# Building a Nanobody Interface Step by Step

The target is HMA domain-containing protein, and the binder is a nanobody whose residues are numbered sequentially along the chain.

Target sequence: MTTVDALYRYSVPPTEAAVLALNNLREVYGVRRLTIDVAAKTVRVEYDATRFGEPVVRQLLRRAGLQIAEPETLVLPAPPPSPPAQPVSAPAKA

Starting nanobody, the first parent sequence: EVQLVESGGGVVQPGGSLRLSCVASRISISRLIIAWYRQTPGNQRDWLATIIDDNHAAYADSVKGRFTVSRDNAKNTVYLQMNSLRPEDTALYYCRDMLYDYWGQGTLVTVSS

Predicted complex (target, then binder):
């Protein structure tokens, strides 16, 4: 199972229609999780990389009406599903 | 305002083939994400297939290898090619736009022995 995270910053607040379309993207096969952070103006997409790649994710967000600020893309490797709590790693990394 | 219209349903014998069409109006089909569903009486709609673009499609295990989704942007149409049909494929077939959650009216497929 190959789950990849991608983080996108948007420059213009999405319309109500775009928010609804983004929410519906969670039902697209290969999209595992989609999280909108209104305060940070970001959308995080967890997806199956064996299904499609990051350019498809970007196209899905744009078709939904999201104005992605280029080139704000962050791809995170998924951690193992059962990590212990992390009390020691205080310094932040981007 | 997006309108989706299904067509191509009918009666076919087991082992036969049908091609369903889903025509979009008022928006280019290339801007949509089209999925096919089917429904039997008393049951929820079952997902069958989704097409994102010409190179990215997904299928439910129950139809993989027998059904193929494709699109023709010039005709603003998504197709569902159904092969090796079985009586259990008898259902109302719907296309749905995944972005704006528009549904067509459904087209009836009957597979009778």
């Amino acid at each position: 199972m190959t789950t990849v995270d991608a983080l996108y910053r948007y420059s213009v607040p999405p319309t109500e229609a775009a928010v609804l379309a983004l929410n519906n993207l969670r039902e697209v096969y290969g999209v595992r999780r989609l999280t909108i952070d209104v305060a940070a103006k970001t959308v995080r997409v967890e997806y199956d990389a064996t299904r499609f790649g990051e350019p498809v994710v970007r196209q899905l967000l744009r078709r939904a009406g999201l104005q992605i600020a280029e080139p704000e893309t962050l791809v995170l490797p998924a951690p193992p599903p059962s990590p212990p709590a992390q009390p020691v790693s205080a310094p932040a990394k981007a | 305002e997006v309108q989706l219209v299904e067509s191509g349903g009918g009666v076919v014998q087991p082992g036969g083939s049908l091609r369903l069409s889903c025509v979009a109006s008022r928006i280019s089909i290339s801007r949509l994400i089209i999925a096919w569903y089917r429904q039997t009486p008393g049951n929820q709609r079952d997902w069958l297939a989704t097409i994102i673009d010409d190179n990215h499609a997904a299928y439910a295990d129950s139809v993989k290898g027998r059904f193929t989704v494709s699109r023709d942007n010039a005709k603003n149409t998504v197709y569902l090619q159904m092969n090796s049909l079985r009586p259990e494929d008898t259902a109302l077939y719907y296309c749905r736009d995944m972005l704006y959650d528009y549904w067509g009216q459904g087209t009836l497929v009957t597979v009778s022995s």

All the structures and binding effects described here, plausible as they may be, were computed and not measured.

## 1. Ile33→Tyr

Consider Ile33→Tyr, which was predicted to worsen binding, so the parent sequence stayed as it was. Ile33 sits in CDR1 of the binder, where it lay against the target's Leu60. The model gave no trustworthy placement for Tyr33, so its new contacts are unknown. A plausible inference is that a larger side chain with a polar hydroxyl suited this nonpolar neighbor less well than isoleucine did.

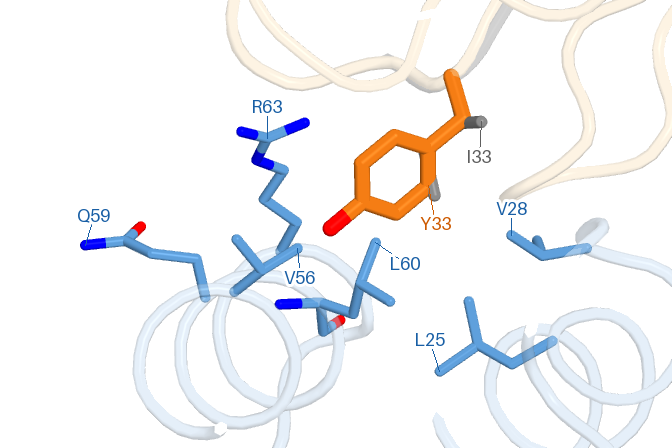
Ile33→Tyr laid onto the earlier pose, with the old side chain in gray, the new one in orange and target residues including Val28, Leu60 and Arg63 in blue. Only one of the repeated predictions is pictured each time, with dashes for its possible hydrogen bonds; the text follows the consensus of the predictions, so the two can differ.

## 2. Ile52→Leu

I'd call Ile52→Leu a predicted loser for binding the target, and the parent sequence was kept. Ile52, in CDR2, packed against the target's Val28, Phe52 and Val56, while its backbone hydrogen-bonded to the target's Arg63. No reliable pose was obtained for Leu52. Both side chains are hydrophobic and alike in size, so the contacts leave the drop unexplained; a difference in shape is only a possibility.

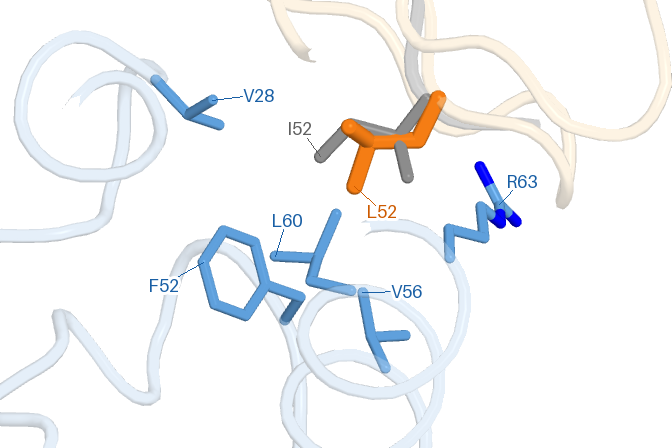
Ile52→Leu laid onto the earlier pose, near target residues Val28, Phe52, Val56, Leu60 and Arg63.

## 3. Met98→Ile

Once Met98→Ile was introduced, the modelled interaction between binder and target strengthened, and the variant became the new parent sequence. Residue 98 sits in CDR3. Methionine had packed on the target's Glu27 and Val28. Isoleucine kept both contacts, added packing on the target's Asn24, and its backbone formed a hydrogen bond to that same asparagine. The shorter, branched side chain may have let the loop settle closer, though that is an inference.

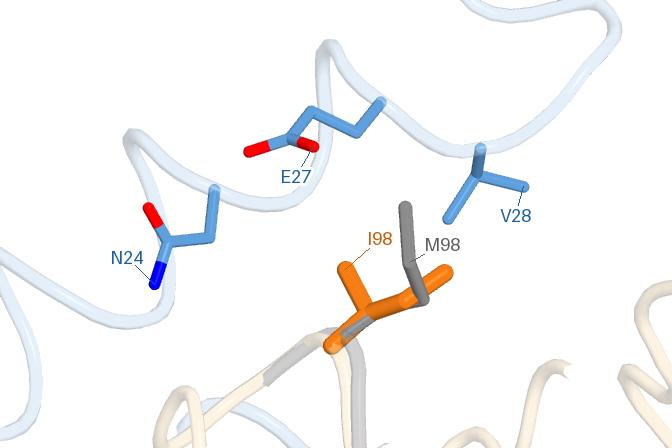
Met98→Ile beside target residues Asn24, Glu27 and Val28.

## 4. Arg31→Ser/Ile33→Val

Consider Arg31→Ser/Ile33→Val, a pair of CDR1 replacements that was predicted to improve binding and was carried forward as the parent sequence. Arg31 had only grazed the target's Arg63, and Ser31 did the same. Ile33 had packed on the target's Val28 and Leu60; the smaller Val33 touched them, and Arg63, only lightly. The gain therefore did not come with more packing. Removing a positive charge near the target's Arg63 may have helped, but the two replacements were not separated.

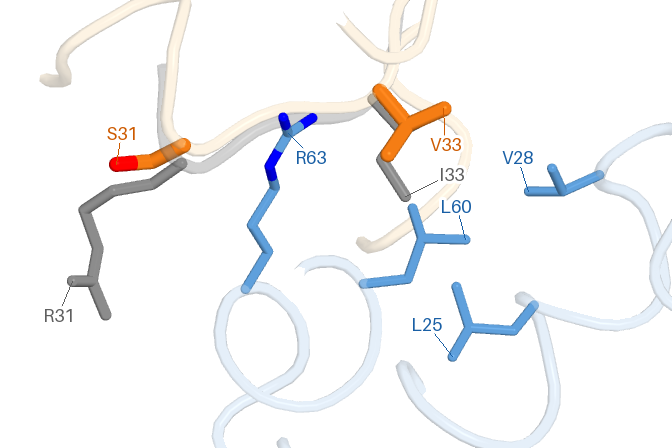
Arg31→Ser/Ile33→Val near target residues Leu25, Val28, Leu60 and Arg63.

## 5. Leu32→Met/His56→Thr

I'd call Leu32→Met/His56→Thr a loser for binding the target, as predicted, and the parent sequence did not change. In CDR1, the backbone of Leu32 had hydrogen-bonded to the target's Arg63; Met32 kept only a glancing contact there. In CDR2, His56 had packed on the target's Phe52 and Val56, whereas Thr56 reached only Phe52. The binder's unchanged Leu99 also lost its packing on the target's Ala21. Threonine's smaller surface may have contributed, but this step cannot apportion the blame.

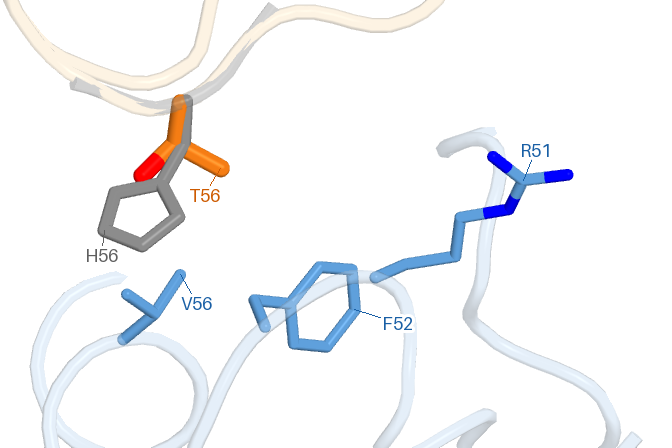
His56→Thr near target residues Arg51, Phe52 and Val56.

## 6. Asp53→Phe

Once Asp53→Phe was introduced, the predicted interaction weakened severely, and the parent sequence was retained. Asp53, in CDR2, made only slight contact with the target's Val56, Gln59 and Arg63. Phe53 packed on Gln59, Leu60 and Arg63, which looks like a gain in isolation. Meanwhile, the backbones of the binder's Leu32 and Ile52 both lost their hydrogen bonds to the target's Arg63, and Ile52 no longer packed on Val56. The likely lesson is that a bulky, uncharged ring was a poor substitute for a small, negative side chain near an arginine.

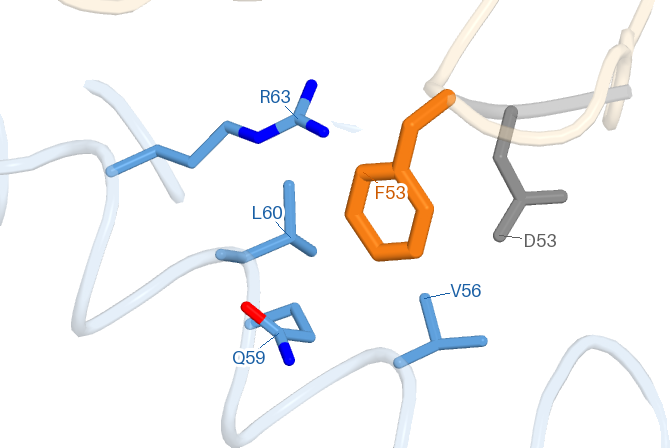
Asp53→Phe near target residues Val56, Gln59, Leu60 and Arg63.

## 7. Leu32→Ile/Ile98→Leu

Consider Leu32→Ile/Ile98→Leu, which was predicted to worsen binding greatly; the parent sequence stood. Leu32 in CDR1 had supplied a backbone hydrogen bond to the target's Arg63. Ile98 in CDR3 had supplied another to Asn24, along with packing on Asn24, Glu27 and Val28. Neither new residue could be placed with confidence. Since these are exchanges between hydrophobic residues of equal size, the contacts do not explain so large a loss, nor show which replacement caused it.

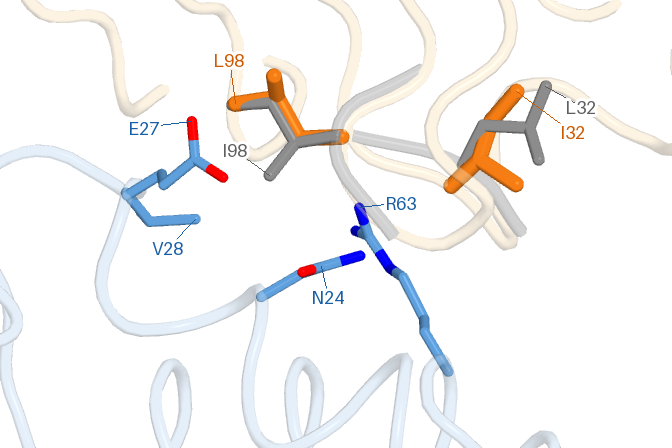
Leu32→Ile/Ile98→Leu laid onto the earlier pose, near target residues Asn24, Glu27, Val28 and Arg63.

## 8. Ile29→Val

I'd call Ile29→Val neutral for binding the target, at least by prediction, and the parent sequence was kept. Residue 29 lies in CDR1 but made no lasting contact with the target, either as isoleucine or as valine. A small trim to a hydrophobic side chain away from the interface would be expected to matter little.

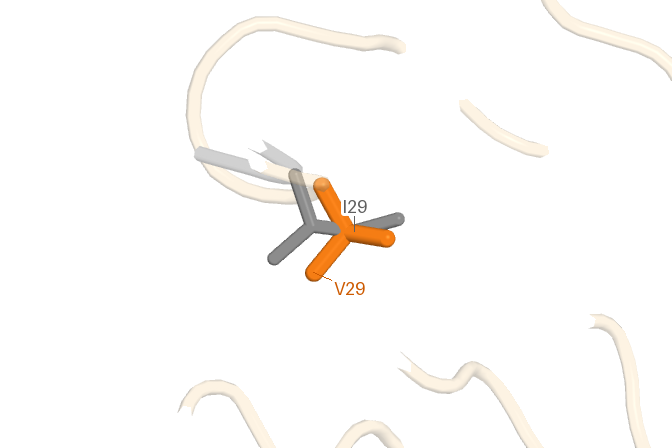
Ile29→Val in CDR1 of the binder, with no target residue close enough to be drawn.

## 9. Ala58→Asp/Ile98→Lys

Once Ala58→Asp/Ile98→Lys was introduced, the predicted interaction persisted at about the same strength, so the parent sequence was not replaced. In CDR2, Asp58 kept alanine's packing on the target's Tyr29 and added a salt bridge with the target's Arg51. In CDR3, Lys98 packed on Glu27 and its side chain hydrogen-bonded to that residue's backbone, but isoleucine's contacts with Asn24 and Val28 were gone. The binder's Trp47 also lost its packing on Tyr29, and Ile52 its packing on Val56. Perhaps the new polar contacts offset the lost packing; the separate effects are unknown.

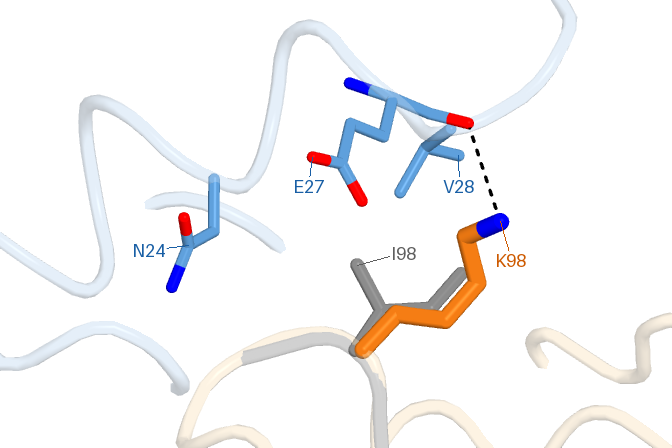
Ile98→Lys near target residues Asn24, Glu27 and Val28.

## 10. Ser31→Asn/Tyr100→Trp

Consider Ser31→Asn/Tyr100→Trp, which was predicted to improve binding and supplied the next parent sequence. Asn31 in CDR1 brushed the target's Arg63 just as serine had. In CDR3, Tyr100 had packed on the target's Ala21, while Trp100 covered Ala17, Ala21 and Ala64. The larger aromatic surface over these small nonpolar residues is a reasonable explanation, although the two replacements were made together.

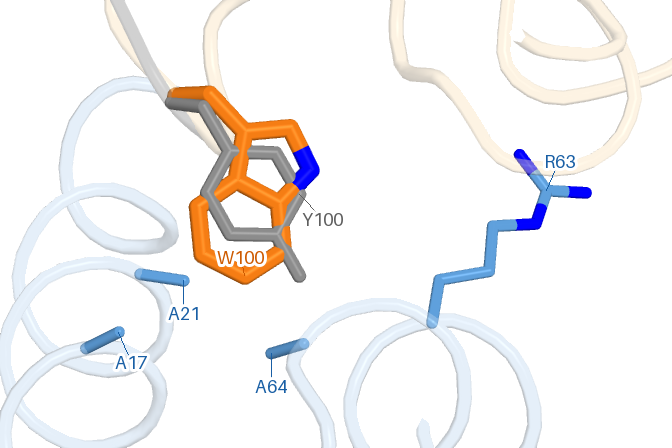
Tyr100→Trp near target residues Ala17, Ala21, Arg63 and Ala64.

## 11. Ile52→Leu/Asp53→Tyr

I'd call Ile52→Leu/Asp53→Tyr a heavy loser for binding the target, by prediction, and the parent sequence remained in place. Both residues are in CDR2. Ile52 had packed on the target's Val28, Phe52, Val56 and Leu60, with a backbone hydrogen bond to Arg63; Leu52 kept only Phe52. Tyr53 packed on Val56 and Gln59, and its side chain hydrogen-bonded to the backbone of Pro55. The binder's Asn31 gained a hydrogen bond to Arg63, but Leu32 lost its own. The new contacts apparently did not repay the lost ones, whichever replacement was responsible.

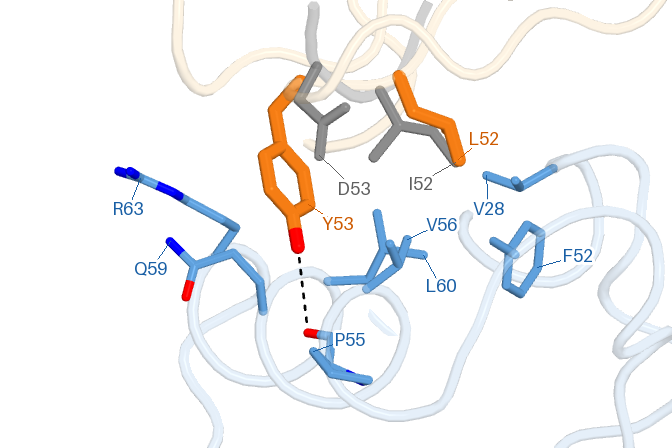
Ile52→Leu/Asp53→Tyr near target residues Val28, Phe52, Pro55, Val56, Gln59, Leu60 and Arg63.

## 12. Ser28→Ala/Asp53→Tyr

Once Ser28→Ala/Asp53→Tyr was introduced, the modelled interaction weakened greatly, and the parent sequence was kept. Residue 28, in CDR1, had no steady contact with the target before or after. Tyr53 packed on the target's Val56 and Gln59, where Asp53 had only brushed Val56 and Arg63. Suspicion falls on the loss of negative charge near Arg63, but this pair alone could not settle it.

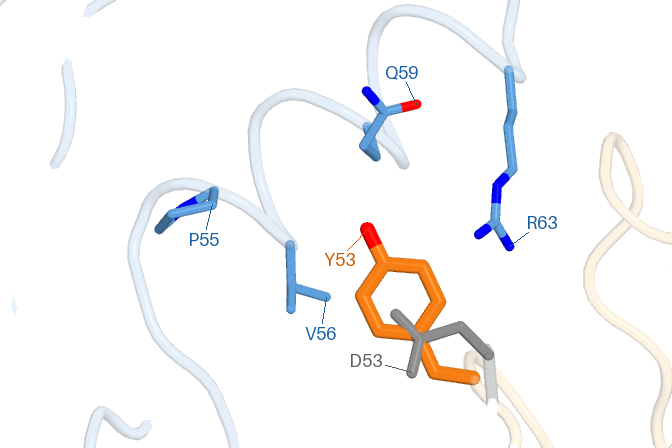
Asp53→Tyr near target residues Pro55, Val56, Gln59 and Arg63.

## 13. Ser30→Tyr/Leu99→Tyr

Consider Ser30→Tyr/Leu99→Tyr, which was predicted to worsen binding badly and was not carried forward. In CDR1, the backbone of Ser30 hydrogen-bonded to the target's Arg63. In CDR3, Leu99 packed on Ala21, Leu25, Arg63 and Ala64, with a backbone hydrogen bond to Asn24. Neither tyrosine could be placed reliably. Two bulkier, more polar side chains may have been hard to accommodate, but their effects were not separated.

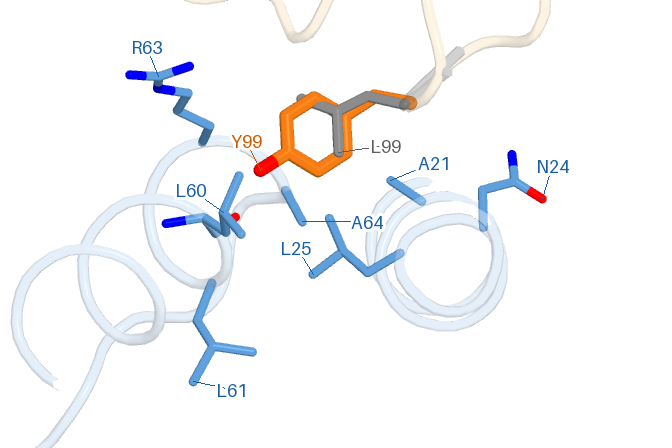
Leu99→Tyr laid onto the earlier pose, near target residues Ala21, Asn24, Leu25, Arg63 and Ala64.

## 14. Ile52→Leu

I'd call Ile52→Leu, now made alone in the newer parent sequence, neutral for binding the target by prediction; the parent was retained. Leu52 kept every contact of Ile52: packing on the target's Val28, Phe52, Val56 and Leu60, and the backbone hydrogen bond to Arg63. Only the packing of the binder's Ile98 on Glu27 was lost. Similar size and hydrophobicity probably made the exchange tolerable here, whereas in the starting design it was predicted to hurt.

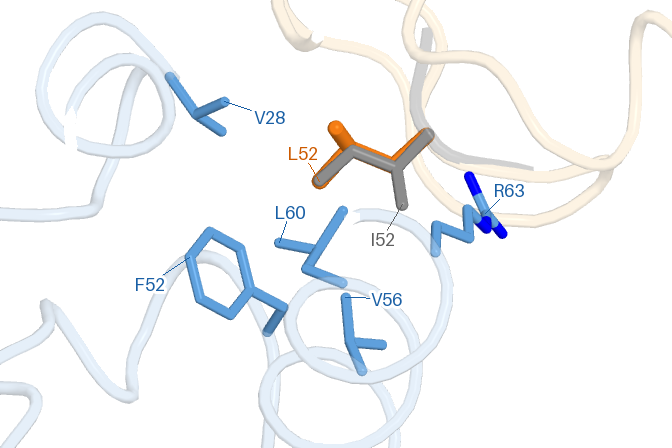
Ile52→Leu near target residues Val28, Phe52, Val56, Leu60 and Arg63.

## 15. Ser30→Thr/Leu99→Arg

Once Ser30→Thr/Leu99→Arg was introduced, the predicted interaction weakened drastically, and the parent sequence stayed. The same backbone hydrogen bonds and Leu99 packing were at stake as in step 13, and again neither new side chain had a dependable pose. A positive charge at residue 99, among nonpolar target residues and close to the target's Arg63, is a likely problem, though the accompanying threonine was not tested alone.

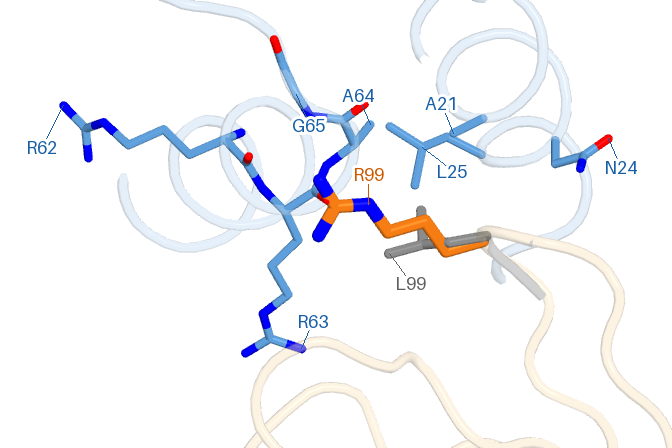
Leu99→Arg laid onto the earlier pose, near target residues Ala21, Asn24, Leu25, Arg63 and Ala64.

## 16. Asn31→Ile/Ile52→Arg

Consider Asn31→Ile/Ile52→Arg, which was predicted to worsen binding by a wide margin, leaving the parent sequence in place. Asn31 had made only slight contact with the target's Arg63, while Ile52 had packed on Val28, Phe52, Val56 and Leu60. Neither replacement could be positioned with confidence. Arginine would put a charge among hydrophobic residues and near another arginine, a probable but unisolated cause.

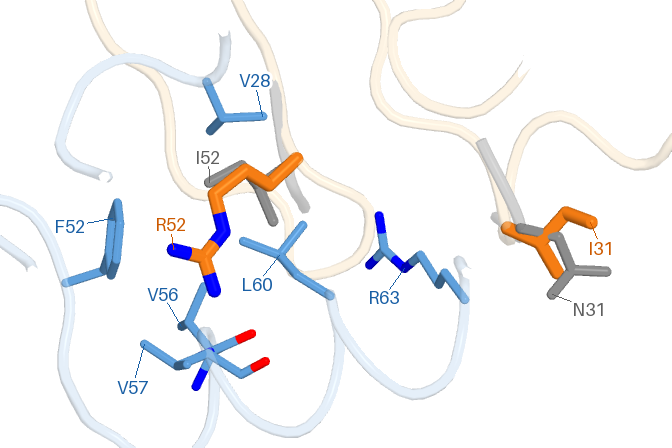
Asn31→Ile/Ile52→Arg laid onto the earlier pose, near target residues Val28, Phe52, Val56, Leu60 and Arg63.

## 17. Asp53→Tyr

I'd call Asp53→Tyr, made alone, a clear and heavy loser for binding the target by prediction, and the parent sequence was unchanged. Tyr53 packed on the target's Gln59 but gave up aspartate's light contacts with Val56 and Arg63. This step showed that the replacement was predicted to be harmful without any partner. As with phenylalanine, the loss of a small, negative side chain near Arg63 is the likeliest reason.

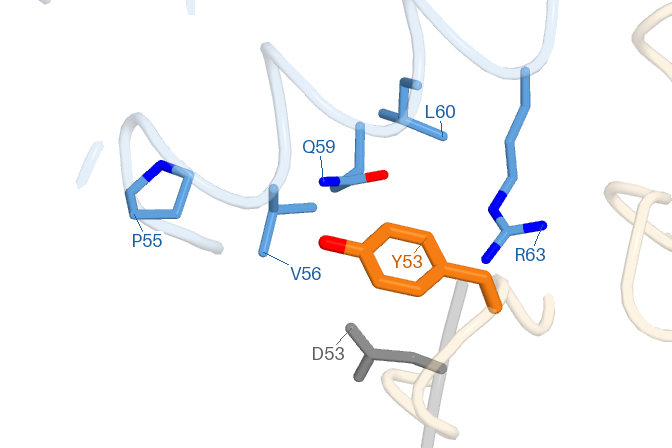
Asp53→Tyr near target residues Pro55, Val56, Gln59, Leu60 and Arg63.

## The final design and what this target wants

The best design was the parent sequence established in step 10, carrying Arg31→Asn, Ile33→Val, Met98→Ile and Tyr100→Trp relative to the start. It was predicted to bind far better than the starting nanobody, with moderate confidence in its modelled interface.

Final nanobody: EVQLVESGGGVVQPGGSLRLSCVASRISISNLVIAWYRQTPGNQRDWLATIIDDNHAAYADSVKGRFTVSRDNAKNTVYLQMNSLRPEDTALYYCRDILWDYWGQGTLVTVSS

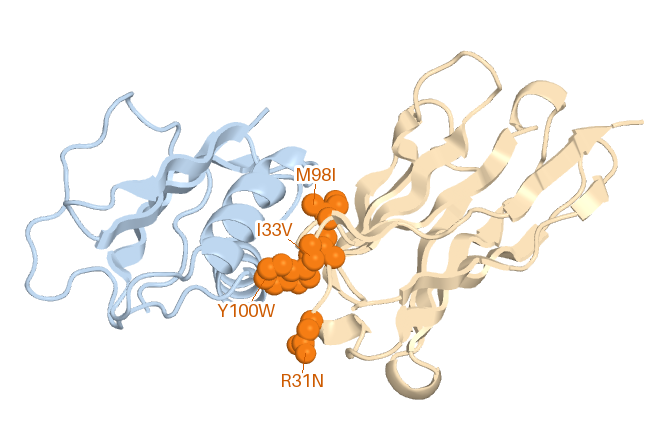
The whole final complex, with the target in pale blue, the binder in pale orange and the side chains that differ from the start as orange spheres.

The predictions favored a hydrophobic core from CDR2 and CDR3. Binder residue 52 called for isoleucine, against the target's Val28, Phe52, Val56 and Leu60; leucine was tolerated only in the later background. Residue 98 favored isoleucine over methionine, while lysine there came out even only alongside Asp58. Residue 99 appeared to need leucine, since tyrosine and arginine both accompanied large losses, though always with a change at residue 30. Tryptophan at 100 suited the target's Ala17, Ala21 and Ala64, with the caveat that it arrived together with Asn31.

Residue 53 gave the firmest warning: keep the small, acidic aspartate near the target's Arg63, because phenylalanine and tyrosine were each predicted to be very damaging on their own. In CDR1, small or neutral side chains at 31 and 33 accompanied gains, while tyrosine at 33 did not help. The backbones of Ser30, Leu32 and Ile52 all hydrogen-bonded to Arg63, so changes that might shift those loops deserve caution. His56, packed on Phe52 and Val56, also seemed worth keeping, although its one replacement was paired with another.

Two further contacts, the Arg96 salt bridge with the target's Glu27 and the packing of Trp47 on Tyr29, were never tested by replacement, so their importance is only expected. Above all, the predictions advised against adding positive charge near the target's Arg63, and against judging a replacement by its own new contacts while ignoring those lost around it.